The surface this nanobody covers is made mostly of loops, with a few strand residues among them, and it mixes exposed aromatic and aliphatic side chains with charged and polar groups. It belongs to a bacterial MmcQ/YjbR family DNA-binding protein. None of these binders has been made or assayed; all structures and binding effects are predictions.

Target sequence: MEEVRVAALSMPKTIEDRPFGEEIVVYRIFDKKGPIFSMISEEKSILNVRVPSDFFEISDTIDGITPLRIWKNWISVDLKTVRRKQEVKDLVYESWYEVAENLPRGKRKLLNLE

Starting nanobody: QVQLQESGGGLVQPGGSLRLSCAASGFTSSSTIMSWVRQAPGEGREWVSSIEVTDGITYYADSVKGRFTIARDNVKNTLYLLMDSLKSDDTAVYYCARFDIVENIASWGQGTQVTVSS

Each mutant is compared with the reference, the best design up to that point, which at first is the starting nanobody. All replacements are in the binder, either in its framework or in its three binding loops, CDR1 to CDR3.

## Mutant 1: N104H

Q: In CDR3, N104 rests against target I46 and hydrogen-bonds to target N48 and S76. What does N104H do?

A: The mutant ranks lower. It cannot be placed reliably on the target, so its contacts are unknown. The bulkier histidine ring probably cannot reproduce the hydrogen bonds of the compact amide.

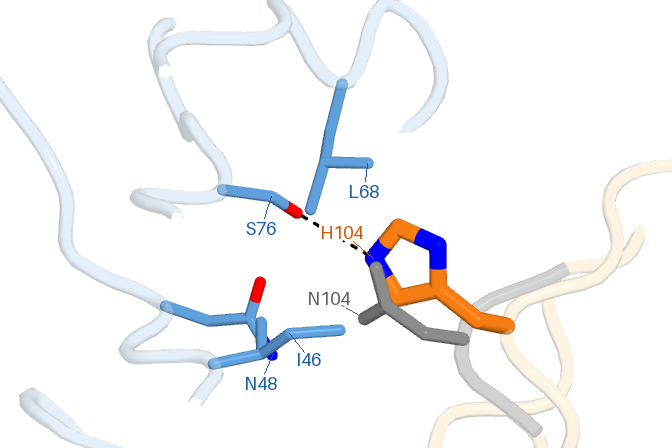
N104H is shown with the old side chain in gray, the new one in orange, and target I46, N48, L68 and S76 in blue. The close-ups each come from a single predicted structure, whose polar contacts are dashed; the text follows the consensus of the predictions, so the two can differ.

## Mutant 2: S35R

Q: S35 in CDR1 lies against target I70 and hydrogen-bonds to its backbone. How does S35R compare?

A: This replacement is computed to be unfavorable. No dependable model of the complex emerges, but a long, charged arginine plausibly crowds a spot where serine sits close to the target's main chain.

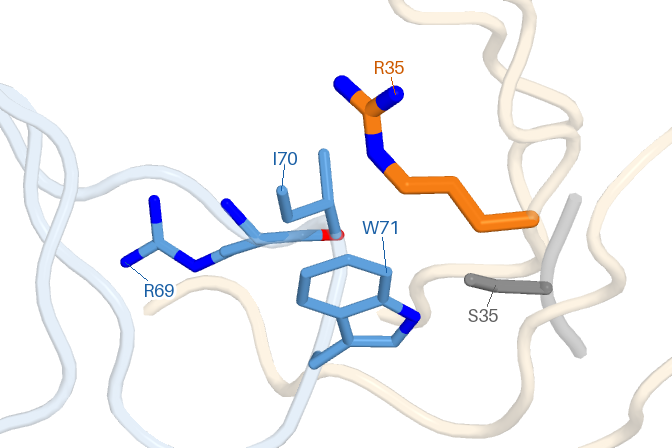
S35R is shown with target R69, I70 and W71.

## Mutant 3: Y59K

Q: Y59 in CDR2 packs against target P35 and W71. What follows from Y59K?

A: The design ranks far lower, and its position on the target is uncertain. Proline and tryptophan both pair well with aromatic rings, so a flexible, charged lysine is likely a poor substitute.

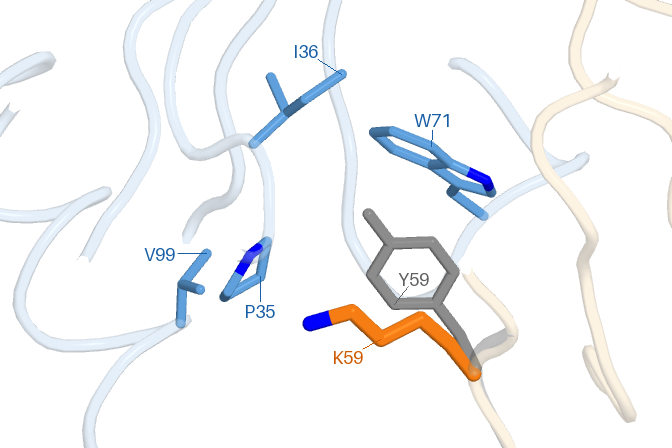
Y59K, laid onto the earlier design's pose, appears with target residues including P35, I36 and W71.

## Mutant 4: T32A

Q: T32 in CDR1 makes no consistent contact with the target. Where does T32A rank?

A: It ranks far higher and becomes the reference. A32 only grazes target F20. Elsewhere, binder Y59 gains a hydrogen bond to the backbone of target I36, while binder D55 loses its salt bridge to target R28. Alanine's own contact does not explain so large a gain; the smaller side chain may let CDR1 settle differently and adjust how the binder sits.

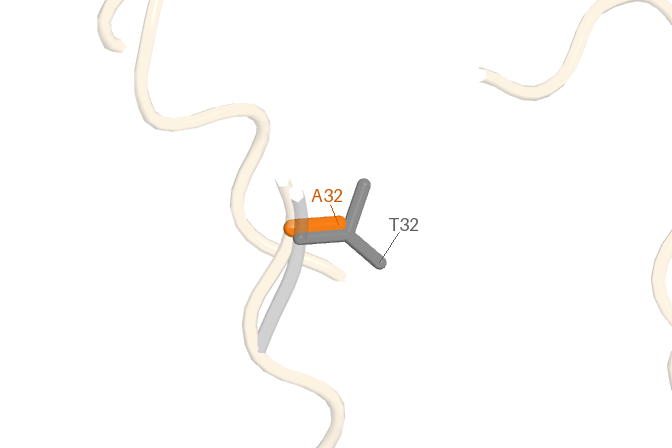
T32A is shown with no target residue near enough to draw.

## Mutant 5: T54I

Q: T54 in CDR2 leans on target F20. What is the effect of T54I?

A: It is computed to be strongly unfavorable. I54 packs against both P19 and F20 of the target, so lost packing is not the explanation. Threonine's hydroxyl may be useful beside this target loop's backbone, where isoleucine offers only more hydrocarbon.

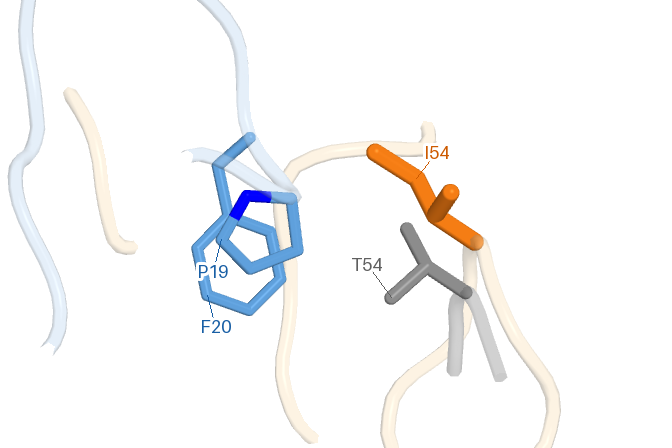
T54I appears beside target P19 and F20.

## Mutant 6: I101Y

Q: I101 in CDR3 sits on a hydrophobic patch formed by target F20, I24 and M39. How does I101Y fare?

A: The mutant ranks much lower. Y101 retains target F20 and M39 but loses I24. Binder S31 and Y59 lose their hydrogen bonds to the target backbone at F20 and I36, respectively, although binder D55 regains its salt bridge to target R28. The large ring seems to displace neighboring parts of the interface.

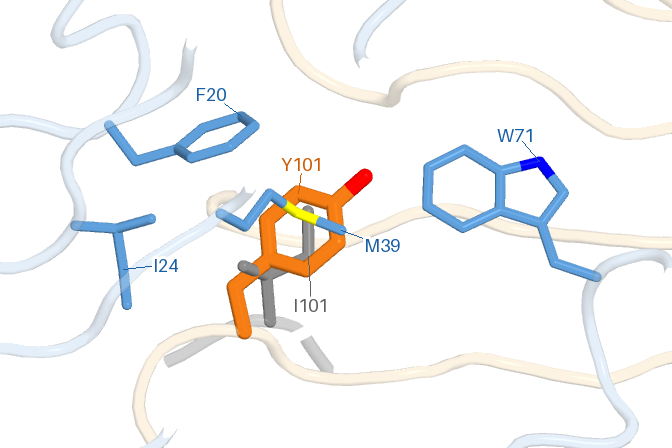
I101Y is drawn with target F20, I24, M39 and W71.

## Mutant 7: A106I

Q: A106 in CDR3 just brushes target I70. What happens with A106I?

A: The ranking is essentially unchanged, and the reference keeps alanine. I106 packs against target L68 and I70. There appears to be room for it, though the cost of accommodating a branched side chain may offset the added contact.

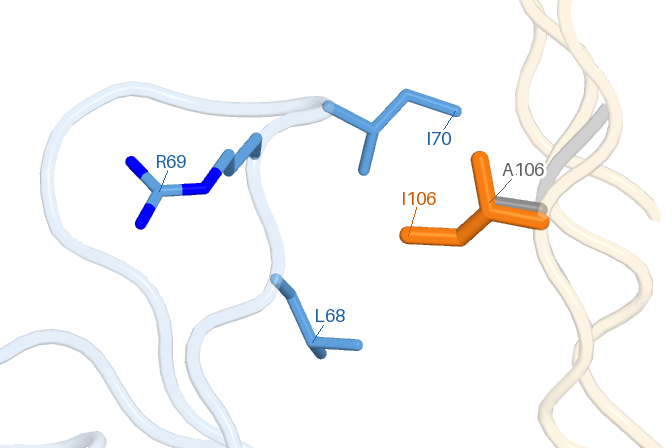
A106I is shown near target L68, R69 and I70.

## Mutant 8: D55V

Q: In the present reference, D55 of CDR2 makes only light contact with target P19 and R28. How does D55V rank?

A: It ranks lower. V55 touches the same residues just as lightly, so the contacts offer no explanation. A hydrophobic, beta-branched residue may suit the exposure or shape of this loop poorly.

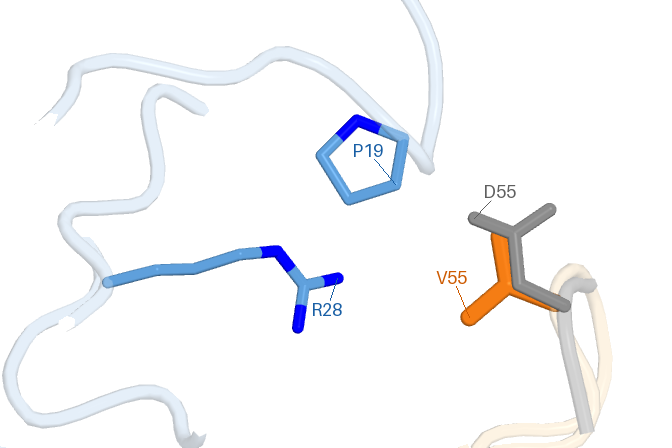
D55V appears with target P19 and R28.

## Mutant 9: E52Q

Q: E52 in CDR2 forms a salt bridge with target R28 and packs against target F20 and I36. What comes of E52Q?

A: The replacement is computed to be highly unfavorable. Q52 has no salt bridge and only skims target F20, I36 and W71. Binder S31 loses its hydrogen bond to target F20, and binder Y59 loses its hold on target P35 and I36. Because glutamine is nearly the size of glutamate, the negative charge is probably what anchors this region.

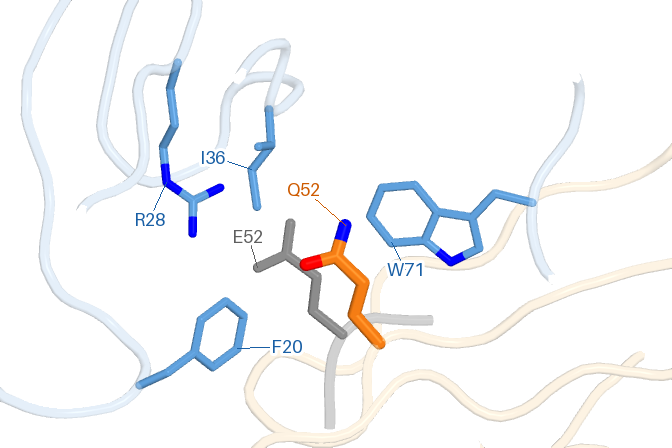
E52Q is shown among target F20, R28, I36 and W71.

## Mutant 10: S35N

Q: Binder S35 still packs against target I70 and bonds to its backbone. What does S35N do?

A: This mutant ranks far lower. N35 keeps the packing but trades the backbone hydrogen bond for one to target W71. Binder Y59 loses its bond to target I36, and framework W108 loses contact with target R69. Even a modestly larger polar group appears to disturb the fit.

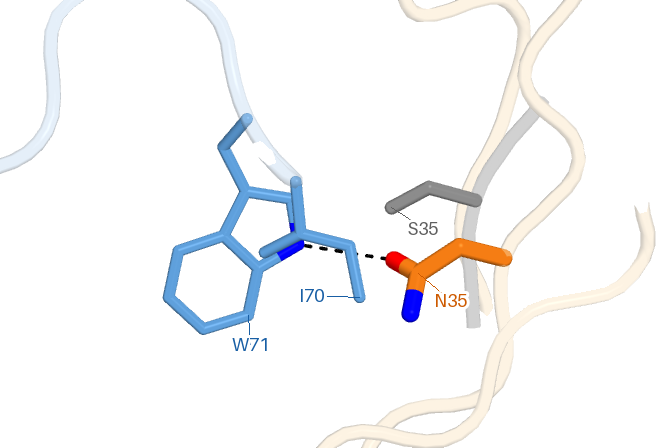
S35N is drawn beside target I70 and W71.

## Mutant 11: S31A

Q: S31 in CDR1 lies against target F20 and hydrogen-bonds to its backbone. How does S31A compare?

A: It is computed to be favorable and joins T32A in the reference. A31 keeps the packing on target F20 without the hydrogen bond. That bond may scarcely repay the cost of stripping water from serine's hydroxyl, whereas a methyl group suits an aromatic neighbor.

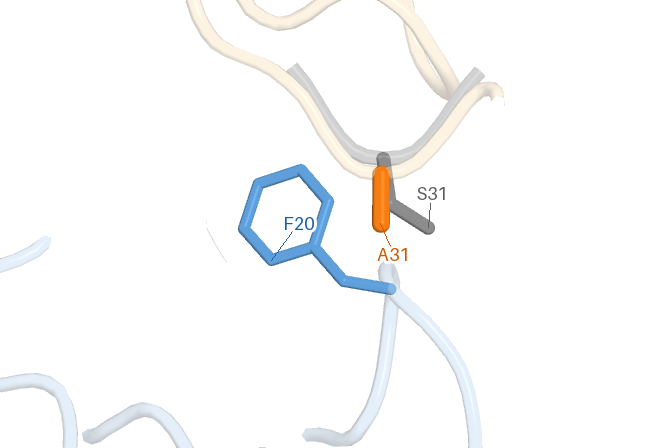
S31A appears next to target F20.

## Mutant 12: I101V

Q: Binder I101 contacts target F20, I24 and M39. What is the result of I101V?

A: The mutant ranks higher, and V101 is carried forward. Valine keeps target F20 and I24 but no longer reaches M39. Binder I33 gains contact with target F20, while binder A97 loses contact with target I70. A slightly smaller aliphatic residue may let CDR1 and CDR3 fit more comfortably around the target's phenylalanine.

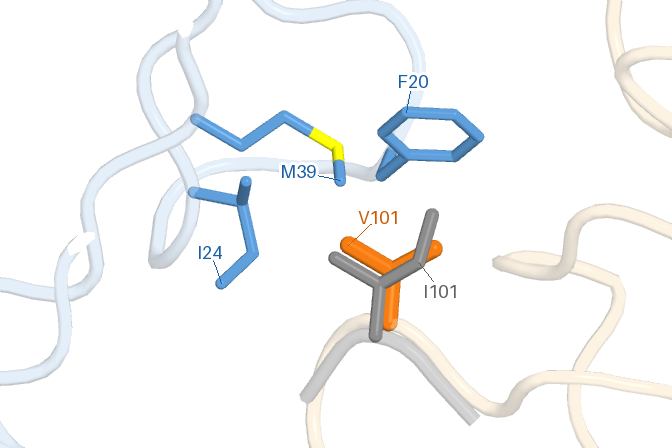
I101V is shown with target F20, I24 and M39.

## Mutant 13: A32K

Q: A32 in CDR1 has only glancing contact with target F20. Where does A32K rank?

A: It ranks far lower. K32 likewise only grazes that residue, and binder A97 regains contact with target I70, neither of which explains the drop. With alanine ahead of both threonine and lysine, the position probably needs a small residue to shape the binder's own loop.

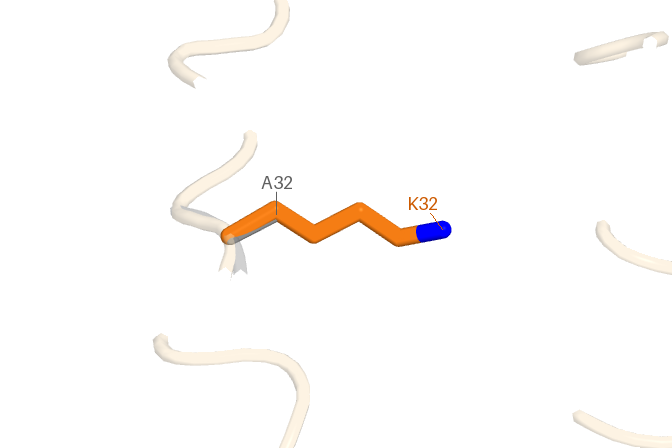
A32K is shown without target residues, as none lies close enough.

## Mutant 14: S35K

Q: Binder S35 touches target I70 and bonds to its backbone, as framework W47 also does. What follows from S35K?

A: The change is computed to be very unfavorable. K35 keeps both of serine's interactions, but binder W47 loses its backbone bond to target I70 and its packing on target W71 and K72. Lysine seems to fit at its neighbor's expense. Limited space would account for arginine, asparagine and lysine all trailing serine.

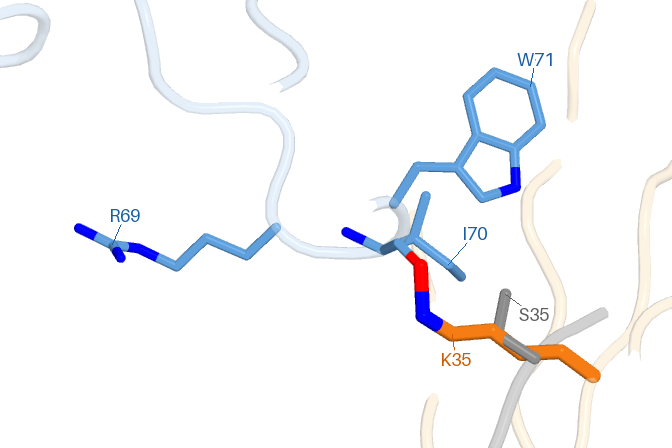
S35K appears with target R69, I70 and W71.

## Mutant 15: D55G

Q: D55 in CDR2 now lies near target D17, which is also negatively charged. What does D55G do?

A: It is computed to be about neutral, so aspartate stays. G55 makes no lasting target contact, and binder A97 picks up target I70. The acidic side chain appears dispensable. Glycine and aspartate both tolerate turn conformations that valine resists, which could explain why only valine ranks lower here.

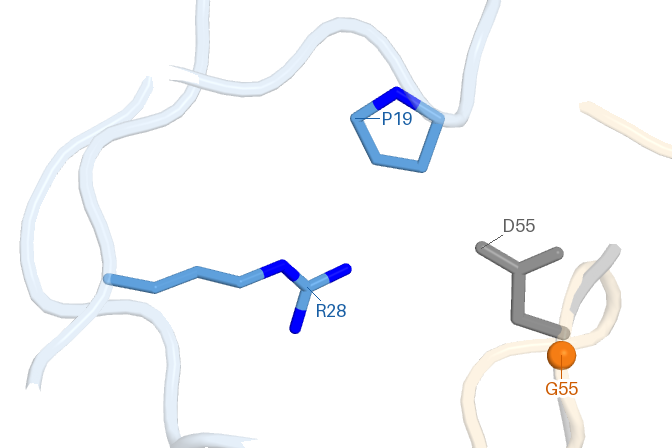
D55G is drawn with target P19 and R28.

## Mutant 16: Y59H

Q: Binder Y59 packs against target P35 and W71 and hydrogen-bonds to the backbone of target I36. How does Y59H fare?

A: The design ranks lower. H59 holds no consistent target contact, and binder E52 loses its packing on target I36. Histidine is aromatic but probably too short. Together with the lysine mutant, this suggests that the site favors both a ring and tyrosine's reach.

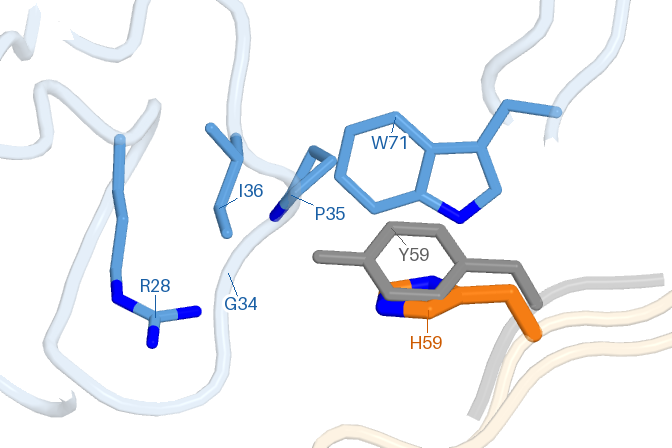
Y59H is shown with target R28, G34, P35, I36 and W71.

## Mutant 17: V101F

Q: V101 in CDR3 rests on target F20 and I24. What is the effect of V101F?

A: The replacement is computed to be strongly unfavorable. F101 contacts target F20, M39 and W71 but misses I24. Binder I33 loses target F20 and M39, and binder S50 loses its hydrogen bond to target W71. Binder D55 regains its salt bridge to target R28 and binder A97 its contact with target I70, without making up the loss. As with tyrosine, the ring likely takes up space that its neighbors need.

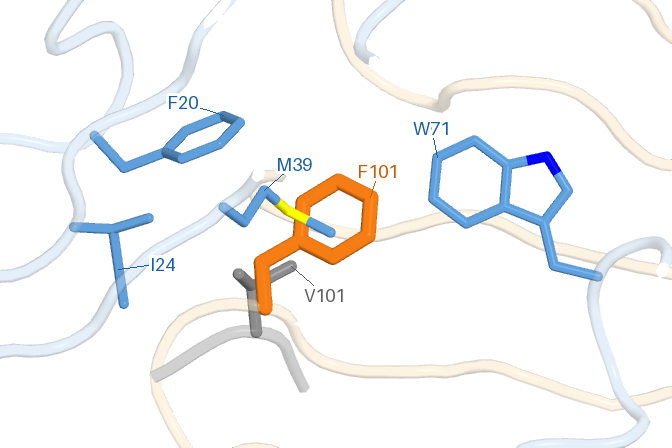
V101F appears among target F20, I24, M39 and W71.

## The highest-ranked design

The best design overall is mutant 12, which carries S31A, T32A and I101V. It ranks far higher than the starting nanobody, and its interface is predicted with confidence.

Final sequence: QVQLQESGGGLVQPGGSLRLSCAASGFTSSAAIMSWVRQAPGEGREWVSSIEVTDGITYYADSVKGRFTIARDNVKNTLYLLMDSLKSDDTAVYYCARFDVVENIASWGQGTQVTVSS

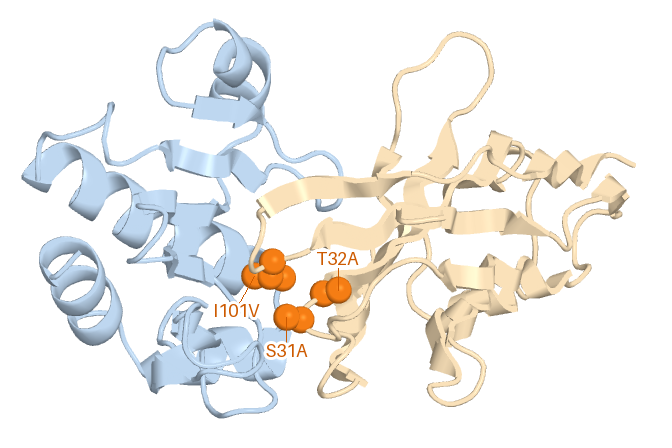
The final complex shows the target in pale blue and the binder in pale orange, with the side chains from S31A, T32A and I101V as orange spheres.

## What this target wants

Around target F20, the predictions favor compact nonpolar side chains: alanine at binder position 31 and valine at 101, alongside binder I33. Aromatic rings at 101 are strongly disfavored. Alanine at binder position 32 gives the largest gain, probably through loop shape, and threonine is preferred to isoleucine at 54.

Along the target loop from L68 to K72, the models favor a small serine at binder position 35, bonded to the backbone of target I70. Binder W47, S50, F99 and W108 also engage this loop, though none is varied here. Elsewhere, the preferred binder residues are a negatively charged E52 facing target R28, a full-length aromatic Y59 across target P35, I36 and W71, and the compact amide of N104 beside target N48 and S76.

Binder position 106 tolerates isoleucine, and 55 accepts glycine but not valine. The predictions argue against enlarging positions 32, 35 or 101, neutralizing 52, or replacing the tyrosine at 59. They favor side chains that leave their neighbors' contacts intact over those that simply touch more of the target.